Variants of an antibody Fv against a SHOCT domain-containing protein

The starting design is an antibody Fv that sits across a largely helical surface of a SHOCT domain-containing protein from Lactobacillales. All structures and effects described here are predicted, and none rests on a binding measurement.

Target, possibly one domain of the protein: MDTPTKQKIIDLRNEGVGYKRIATQLDVSINSVKSFCRSKGLTGNRTNWDAKQALEAAEVTQIKKSEMDYQLSKMMVDYLVSSGVISKREHKAAINRLLKVYEPIIGKLEAEHGK

Starting design: VH: EVQLVQSGAEVKKPGESLKISCKGSGYNFTYYYIGWVRQMPGKGLEWMGYISPYKSEARYSEKFKVQVTISADKSISTAYLQWSSLKASDTAMYYCARIVRFPGLVEGNSVWGQGTLVTVSS VL: DIVMTQTPLSLSVTPGQPASISCRSSQSVVNSYGNNLLHWYLQKPGQSPQLLIYEASYDASGVPDRFSGSGSGTDFTLKISRVEAEDVGVYYCMQNLQAPFTFGQGTKVEIK

Computed backbone of the complex, before any changes:
Amino acid sequence: MDTPTKQKIIDLRNEGVGYKRIATQLDVSINSVKSFCRSKGLTGNRTNWDAKQALEAAEVTQIKKSEMDYQLSKMMVDYLVSSGVISKREHKAAINRLLKVYEPIIGKLEAEHGK
Amino acid sequence: EVQLVQSGAEVKKPGESLKISCKGSGYNFTYYYIGWVRQMPGKGLEWMGYISPYKSEARYSEKFKVQVTISADKSISTAYLQWSSLKASDTAMYYCARIVRFPGLVEGNSVWGQGTLVTVSS
Amino acid sequence: DIVMTQTPLSLSVTPGQPASISCRSSQSVVNSYGNNLLHWYLQKPGQSPQLLIYEASYDASGVPDRFSGSGSGTDFTLKISRVEAEDVGVYYCMQNLQAPFTFGQGTKVEIK
């Protein structure tokens, strides 16, 4: 392995990236990555990166779900007023209720799953 | 009874520092962004920037990026706008406003502070 | 930056008569859901701004029925069906599709 590739392995290991991902990302054998890391003392429990990525993905998914639920509900209420099923007054009340429900849900998800 | 209460009016000289505050109550402070808006005497509204108290991350419009610092202390539900060295051109009314992080969603009962008048004169 | 242009910049209205304010954006303010991220604020004399209309056409809580918003894309209108003395102030449109968020120049509404 050349010196630039070795430095990239060091940097990624210090960020907590696992051997398999490093090997894939740098297009080198996993055994070469393991051997180099062993020789440099970059071994140990650095696998939290994958768990961190999974948690971040779950947080983004939950936020997007709440956003989609709000948008679908709003579109339904807009359709009901445009089709004459509800009045303008009923529409205004329904939209304001949706805002009161969804704004804190999204904010709470940010607080619980953010940094 | 969601409220944003700002610190009182300030009279300063050029070169002095200043930190004005915006305290939120009646809601969870970290669920919402706080934005700062400038209004120069007789002029319109200008967006300065905002902060996520939750992440302690501020973003600035390019015009204000090096002129002010936006910060927050979530333990006391307070956001701040500060200058290290005031200029006469900083004379203005400054408002804080609560904004939603979620893109495209604006709270139907938008909340603004009462404003802080900052006067900078020799 | 998205430039917001209001017309007129000043409006003098006989009490009880309608008023109409136009706002044009330099580019679309529509998000991926089709929402118009264009909002209307009123600043009464000596007061902080208050939200009147959000997302082009939705009334903020507590706003009288005489206020209505319309338009899409780049062209938006705020209408007051019957202007009252308490409606005096400066009206601003604002976009929050992209940072930096930007305001129109304001439209001053006065009573004749």
């Amino acid at each position: 392995m050349d010196t630039p590739t070795k430095q990239k392995i060091i940097d990624l290991r210090n960020e907590g990236v696992g051997y398999k991902r490093i090997a894939t990302q740098l297009d080198v054998s996993i055994n070469s990555v393991k051997s180099f890391c062993r020789s440099k003392g970059l071994t140990g429990n650095r696998t939290n990166w994958d768990a961190k990525q999974a948690l971040e993905a779950a947080e983004v998914t939950q936020i997007k779900k709440s956003e989609m639920d709000y948008q679908l509900s709003k579109m339904m209420v807009d359709y009901l007023v445009s089709s004459g099923v509800i009045s303008k007054r009923e529409h205004k009340a329904a939209i304001n209720r949706l805002l009161k429900v969804y704004e804190p849900i999204i904010g709470k998800l940010e607080a619980e799953h953010g940094k | 009874e969601v409220q944003l209460v700002q610190s009182g009016a300030e009279v300063k000289k050029p070169g002095e520092s200043l930190k004005i505050s915006c305290k939120g109550s009646g809601y969870n402070f970290t669920y919402y962004y706080i934005g700062w808006v400038r209004q120069m005497p007789g002029k319109g509204l200008e967006w300065m920037g905002y902060i996520s108290p939750y992440k302690s991350e501020a973003r600035y419009s390019e015009k204000f990026k090096v002129q002010v610092t936006i910060s927050a202390d979530k333990s006391i539900s307070t956001a701040y706008l500060q200058w290290s060295s005031l200029k006469a051109s900083d004379t203005a009314m400054y408002y804080c406003a609560r904004i939603v992080r979620f893109p495209g969603l604006v709270e139907g009962n938008s909340v603004w502070g009462q404003g802080t008048l900052v006067t900078v004169s020799s | 930056d998205i430039v917001m242009t209001q017309t007129p910049l000043s409006l003098s209205v006989t009490p009880g008569q309608p008023a109409s304010i136009s706002c044009r954006s330099s580019q679309s303010v529509v998000n991926s859901y089709g929402n118009n991220l264009l909002h209307w604020y009123l600043q009464k004399p000596g007061q902080s701004p208050q939200l009147l209309i959000y997302e082009a056409s939705y009334d903020a809580s507590g706003v009288p029925d005489r206020f209505s918003g319309s338009g899409s894309g780049t062209d938006f209108t705020l209408k007051i069906s019957r202007v009252e003395a308490e409606d005096v102030g400066v009206y601003y449109c604002m976009q929050n599709l992209q940072a930096p968020f930007t305001f129109g120049q304001g439209t001053k509404v006065e009573i004749k």

Binder residues are marked HC (heavy chain) or LC (light chain) and numbered sequentially along each chain. CDR-H3 lies against target E67, Y70, E103, I106 and E110, while tyrosines from CDR-H1 and CDR-H2 line the target helix from E103 to A111. CDR-L1 meets target E67, M68 and Q71. CDR-L2 and the adjoining framework cover target I95 and L99 and present acidic side chains to target K74, R89 and K92. Each design is made from, and compared with, the best so far, called the template.

Design 1 combines HC G108R and LC E55Y. The glycine grazes target L99 and E103, and the glutamate forms a salt bridge with target K74. The design ranks far worse. No reliable pose emerges, so the cause is uncertain, but arginine may crowd the interface, and tyrosine cannot supply the lost negative charge.

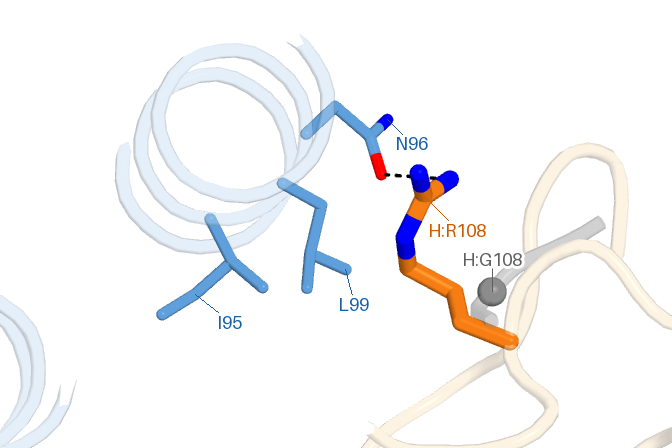
HC G108R near target I95, N96 and L99, with the old side chain gray, the new one orange and target residues blue. Dashes in these pictures mark polar contacts in a single prediction; the description keeps to bonds found in a majority of the models.

Design 2 makes HC V100L and LC D59E. The valine rests against target E103, and the aspartate pairs with target K92. Computed binding goes up, and both mutations enter the template. LC E59 keeps the salt bridge and adds a backbone hydrogen bond to target N96. HC L100 only brushes target E103 and G107, but HC R98 gains a salt bridge with target E103. The added polar contacts may explain the gain, although neither mutation is tested alone.

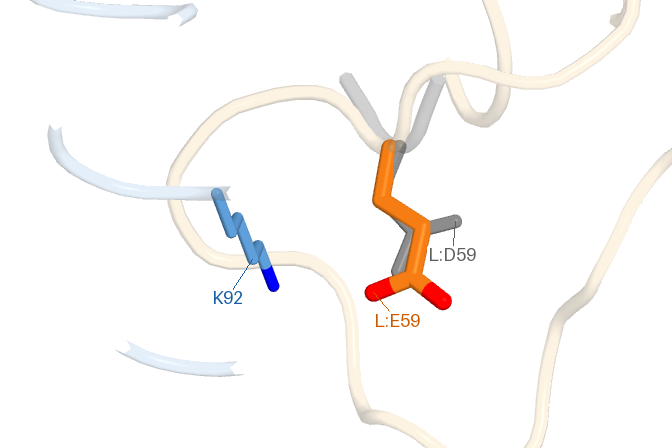
LC D59E beside target K92.

Design 3 carries HC L105R, HC V106R and LC E55D. In the template, the leucine contacts target Y70, the valine skims target L99 and the glutamate pairs with target K74. These mutations are predicted to destabilize the complex severely. HC R106 reaches target Y70, but HC R105 and LC D55 find no steady partner, and the HC R98 salt bridge disappears. Aspartate is probably too short to reach the lysine, and two arginines seem ill suited to this nonpolar patch.

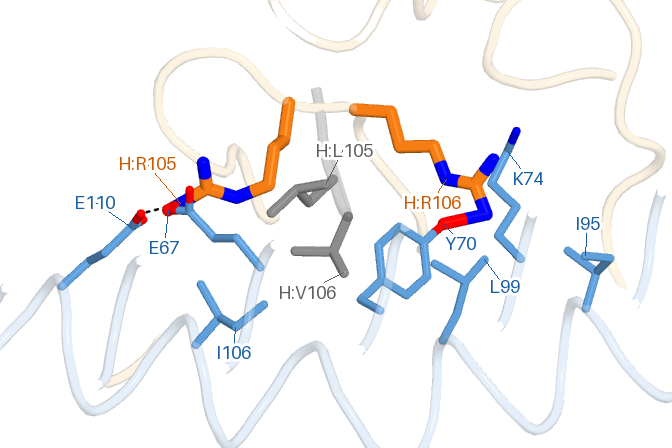
HC L105R and V106R among target Y70, K74, L99 and I106.

Design 4 introduces HC Y32V and HC Y33E in CDR-H1. The first tyrosine leans on target E103, while the second has no lasting target contact. The design ranks worse. The Fv adopts a different pose, with HC V32 against target V85 and HC E33 unengaged, which suggests that one or both rings help maintain the original placement.

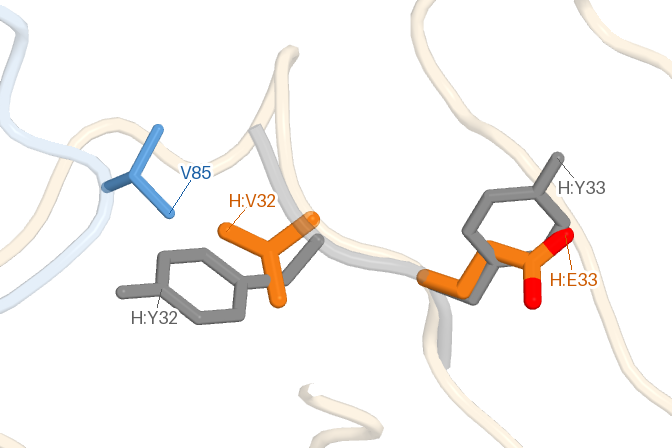
HC Y32V and Y33E with target V85, the old binder overlaid on the new pose.

Design 5 pairs HC Y54F with LC Y54T. The HC tyrosine touches target A111 and E112, and the LC tyrosine, a framework residue, covers target I95 and L99 and hydrogen-bonds to target N96. Computed binding goes down sharply. HC F54 retains only target A111, and LC T54 has no stable contact. Threonine is probably too small to cover the aliphatic patch, though the HC mutation may contribute too.

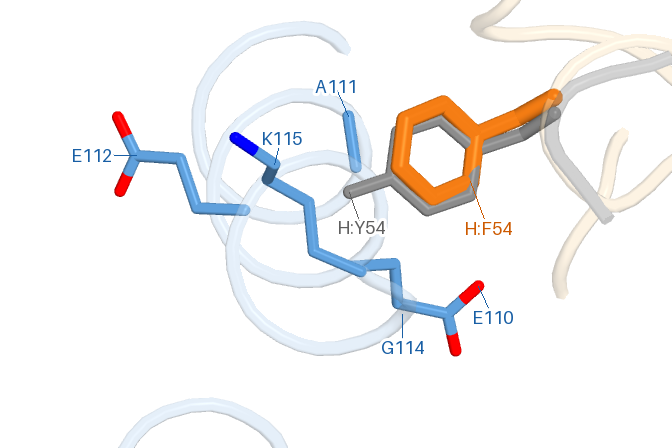
HC Y54F near target A111, E112 and K115, the old binder overlaid on the new pose.

Design 6 removes two hydroxyl groups through HC Y31F and HC Y54F. HC Y31 lies over target G107 and K108, and HC Y54 over target A111 and E112. The pair is predicted to be highly damaging, and the Fv cannot be placed with confidence. The hydroxyls may suit this polar edge of the site, but the template's contacts do not explain so large a loss.

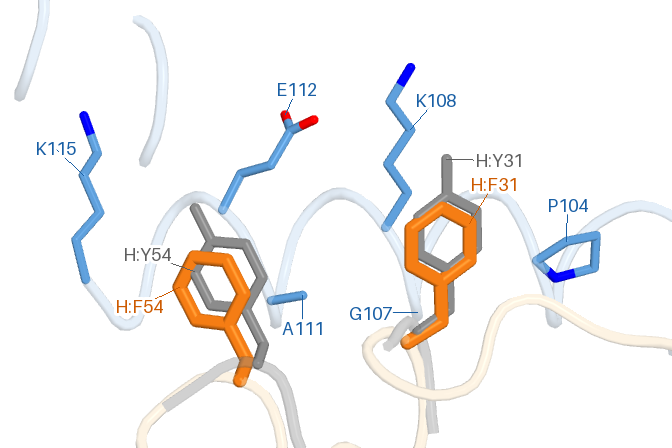
HC Y31F and Y54F along target G107, K108, A111 and E112.

Design 7 makes HC Y32H and HC Y33N, replacing the tyrosine against target E103 and its unengaged neighbor. It ranks worse than the template. HC H32 still meets target E103 and HC N33 stays free, but HC K55 loses a hydrogen bond to the backbone of target G114. As in design 4, the tyrosines may act indirectly by supporting nearby loops.

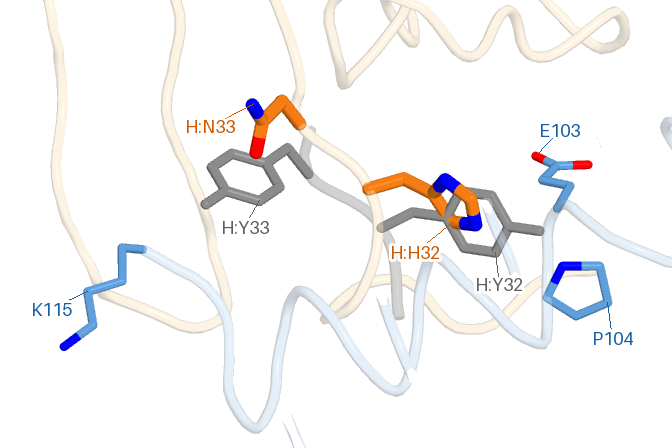
HC Y32H and Y33N near target E103, P104 and K115.

Design 8 combines HC N109D and LC Y58F. The asparagine hydrogen-bonds to target E103. The tyrosine nestles among target K74, D78, H91 and I95 and hydrogen-bonds to D78. Computed binding goes far down, and no dependable pose is found. Plausibly, aspartate repels target E103, while phenylalanine leaves target D78 without its hydrogen-bond donor.

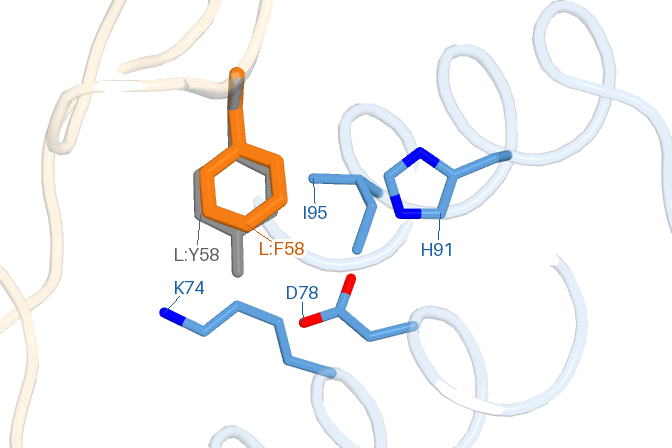
LC Y58F among target K74, D78, H91 and I95, the variant overlaid on the template's pose.

Design 9 carries HC Y31E, HC N109W and LC E59D. HC Y31 covers target G107 and K108, HC N109 bonds to target E103, and LC E59 engages target K92 and N96. This design ranks far worse. HC E31 keeps only target K108, and HC W109 makes no steady contact. LC D59 preserves the salt bridge, but both it and LC Y54 lack the bonds to target N96. The penalty may be spread over both chains.

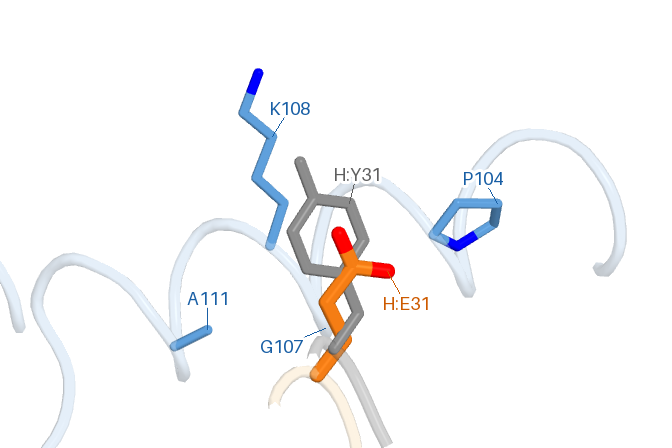
HC Y31E beside target P104, G107, K108 and A111.

Design 10 introduces HC E107N, HC N109F and LC V29L. Of the old residues, only HC N109 holds the target steadily, at E103. The combination is predicted to stabilize the complex and becomes the template. HC N107 now contacts target L99 and hydrogen-bonds to target E103, while HC F109 and LC L29 have no persistent target partner. HC E107 lies close to target E103 in the starting design, so relief of charge repulsion is a likely factor, though it is not isolated.

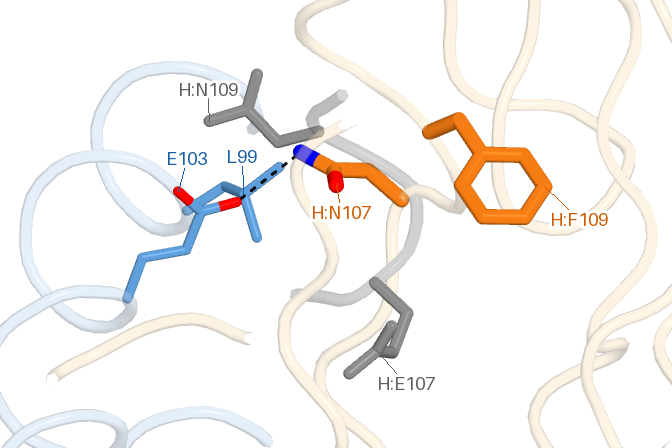
HC E107N and N109F with target L99 and E103.

Design 11 makes HC L105M and LC E59P. The leucine now sits among target Y70, L99, Y102, E103 and I106, and the glutamate engages target K92 and N96. Computed binding goes down. Methionine keeps only target E103 and I106. Proline still touches target K92 and keeps the backbone bond to target N96, but forms no salt bridge. A poorer hydrophobic fit and the missing charge could each matter.

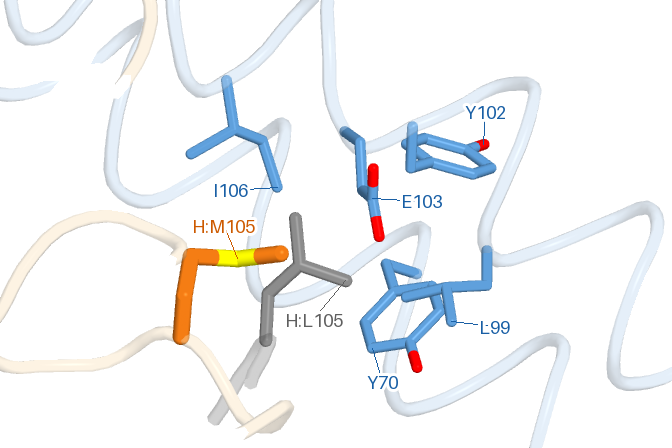
HC L105M among target Y70, L99, Y102, E103 and I106.

Design 12 pairs HC Y31D with HC P103R. The tyrosine spans target P104, G107 and K108, whereas the proline scarcely reaches target E67. Together the mutations are predicted to be damaging. HC D31 holds only target K108 and lies near the like-charged target E112, HC R103 grazes target E110, and HC L105 loses target Y102. Reduced packing and repulsion are the probable costs.

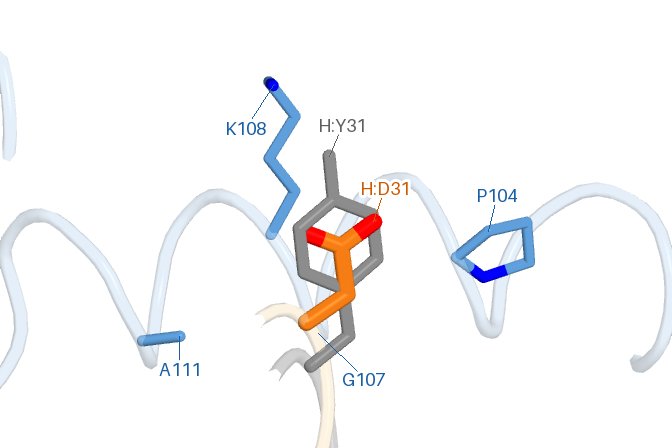
HC Y31D beside target P104, G107, K108 and A111.

Design 13 combines HC Y54F, HC N107L and LC Y33R. HC Y54 touches target A111 and E112, HC N107 touches target L99 and bonds to target E103, and LC Y33 touches target Q71 and bonds to target E67. The result ranks worse. HC F54 keeps its contacts and LC R33 forms a salt bridge with target E67, but HC L107 only skims target L99. CDR-H3 contacts shift, and HC K55 loses a bond to the backbone of target K115. The new ion pair apparently cannot offset the losses.

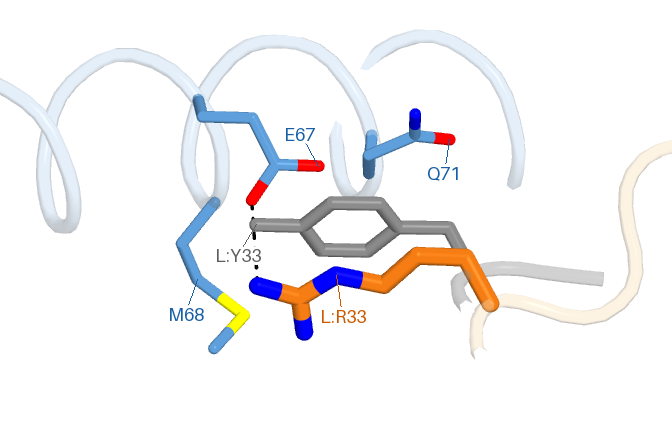
LC Y33R near target E67, M68 and Q71.

Design 14 shortens two CDR-H3 side chains through HC L100V and HC N107S. The leucine rests on target E103, and the asparagine bonds to that glutamate while touching target L99. The pair is predicted to be advantageous and is carried forward. Both new residues preserve these contacts. HC G104 gains a backbone hydrogen bond to target E67, and HC F102 trades target E67 for G107, while HC Y32 and LC Y33 lose hydrogen bonds. Smaller side chains may let the loop settle better, but the contacts give no clear explanation.

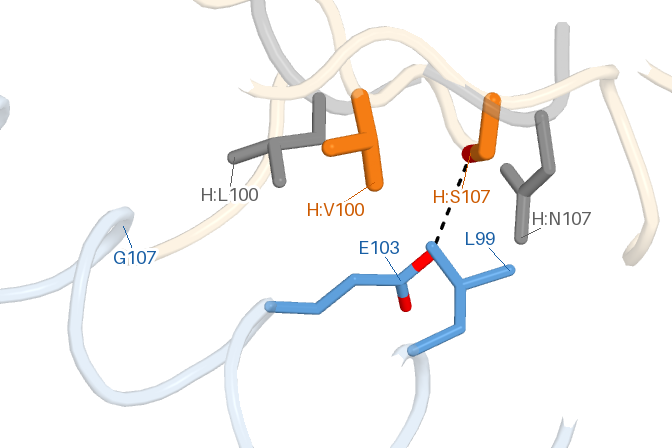
HC N107S and L100V with target L99, E103 and G107.

Design 15 makes LC Y58H and LC E59Y in CDR-L2. The tyrosine lies among target K74, D78, H91 and I95, and the glutamate engages target K92 and N96. Computed binding goes down steeply. LC H58 still bonds to target D78 but packs against I95 alone, and LC Y59 touches target K92 with neither the salt bridge nor the N96 bond. Keeping the D78 hydrogen bond thus seems insufficient when the surrounding contacts go.

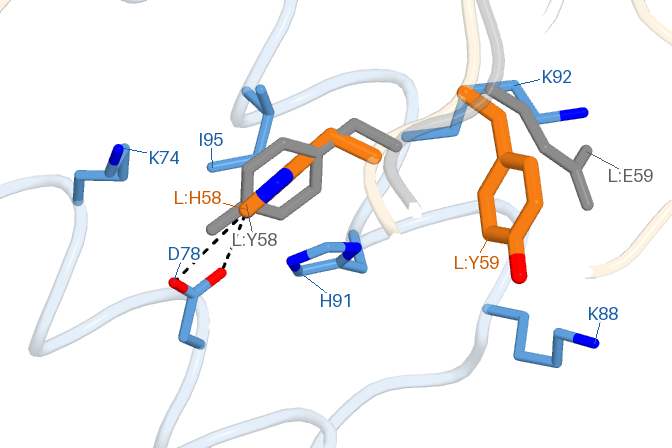
LC Y58H and E59Y among target K74, D78, H91, K92 and I95.

Design 16 carries HC E57V, HC V100A and HC P103G. The glutamate has no steady target partner, the valine contacts target E103, and the proline lightly brushes target K64, E67 and E110. The mutations are predicted to be tolerated, with about the same rank, and the template stays unchanged. HC V57 remains free, HC A100 still meets target E103, and HC G103 takes over the backbone bond to target E67 from HC G104. Nearby gains and losses appear to balance.

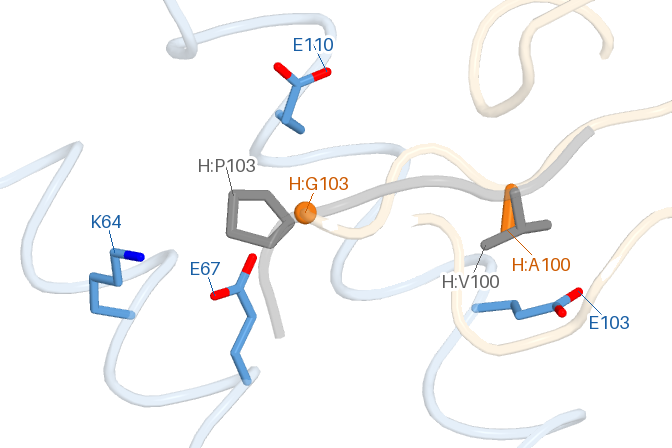
HC P103G and V100A near target K64, E67, E103 and E110.

Design 17 introduces HC F102I, HC G104I and LC Y33H. The phenylalanine covers target I106, G107 and E110, the glycine backbone bonds to target E67 and Q71, and the tyrosine leans on target Q71. The set is predicted to destabilize the complex greatly. HC I102 contacts target E67, I106 and E110, but HC I104 touches target E67 without the backbone bonds. LC H33 hardly reaches the target, and HC L105 loses target L99. A branched residue in place of glycine may distort the loop tip, though the three effects cannot be separated.

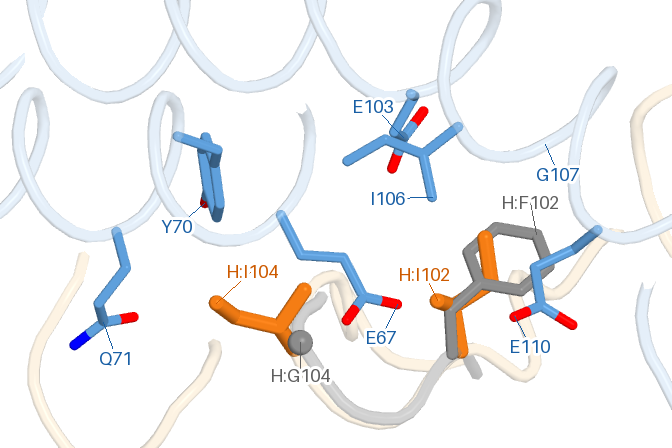
HC F102I and G104I among target E67, Q71, I106, G107 and E110.

Design 14 is the best overall. It ranks far better than the start and has a confidently predicted interface. Its net mutations are HC E107S, HC N109F, LC V29L and LC D59E, with HC position 100 back at valine.

Final design: VH: EVQLVQSGAEVKKPGESLKISCKGSGYNFTYYYIGWVRQMPGKGLEWMGYISPYKSEARYSEKFKVQVTISADKSISTAYLQWSSLKASDTAMYYCARIVRFPGLVSGFSVWGQGTLVTVSS VL: DIVMTQTPLSLSVTPGQPASISCRSSQSLVNSYGNNLLHWYLQKPGQSPQLLIYEASYEASGVPDRFSGSGSGTDFTLKISRVEAEDVGVYYCMQNLQAPFTFGQGTKVEIK

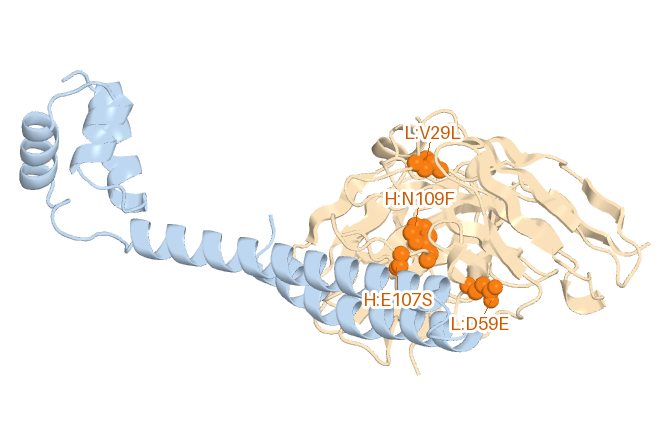
The final complex, with the target pale blue, the binder pale orange and side chains that differ from the start as orange spheres.

Because mutations come in groups, preferences at single positions are inferences. In CDR-H3, the predictions favor leucine at HC 105 for the hydrophobic patch of target Y70, L99, Y102 and I106, alongside phenylalanine at HC 102 and glycine at HC 104. Target E103 appears best served by HC R98 and a small, neutral hydrogen-bond donor at HC 107. Tyrosines are favored at HC 31, 32 and 54, whereas HC 57, 100 and 103 accept smaller residues.

On the light chain, the predictions favor tyrosines at LC 54 and 58, which cover target I95 while bonding to target N96 and D78, respectively. They also favor LC Y33 and N35 at target Q71, and glutamate over aspartate at LC 55 and 59, opposite target K74 and K92, with LC D65 pairing with target R89. They disfavor acidic side chains near target E103 or E112, arginines against the hydrophobic patch, bulk at the CDR-H3 glycines, and replacements that strip the interface tyrosines of their rings or hydroxyls.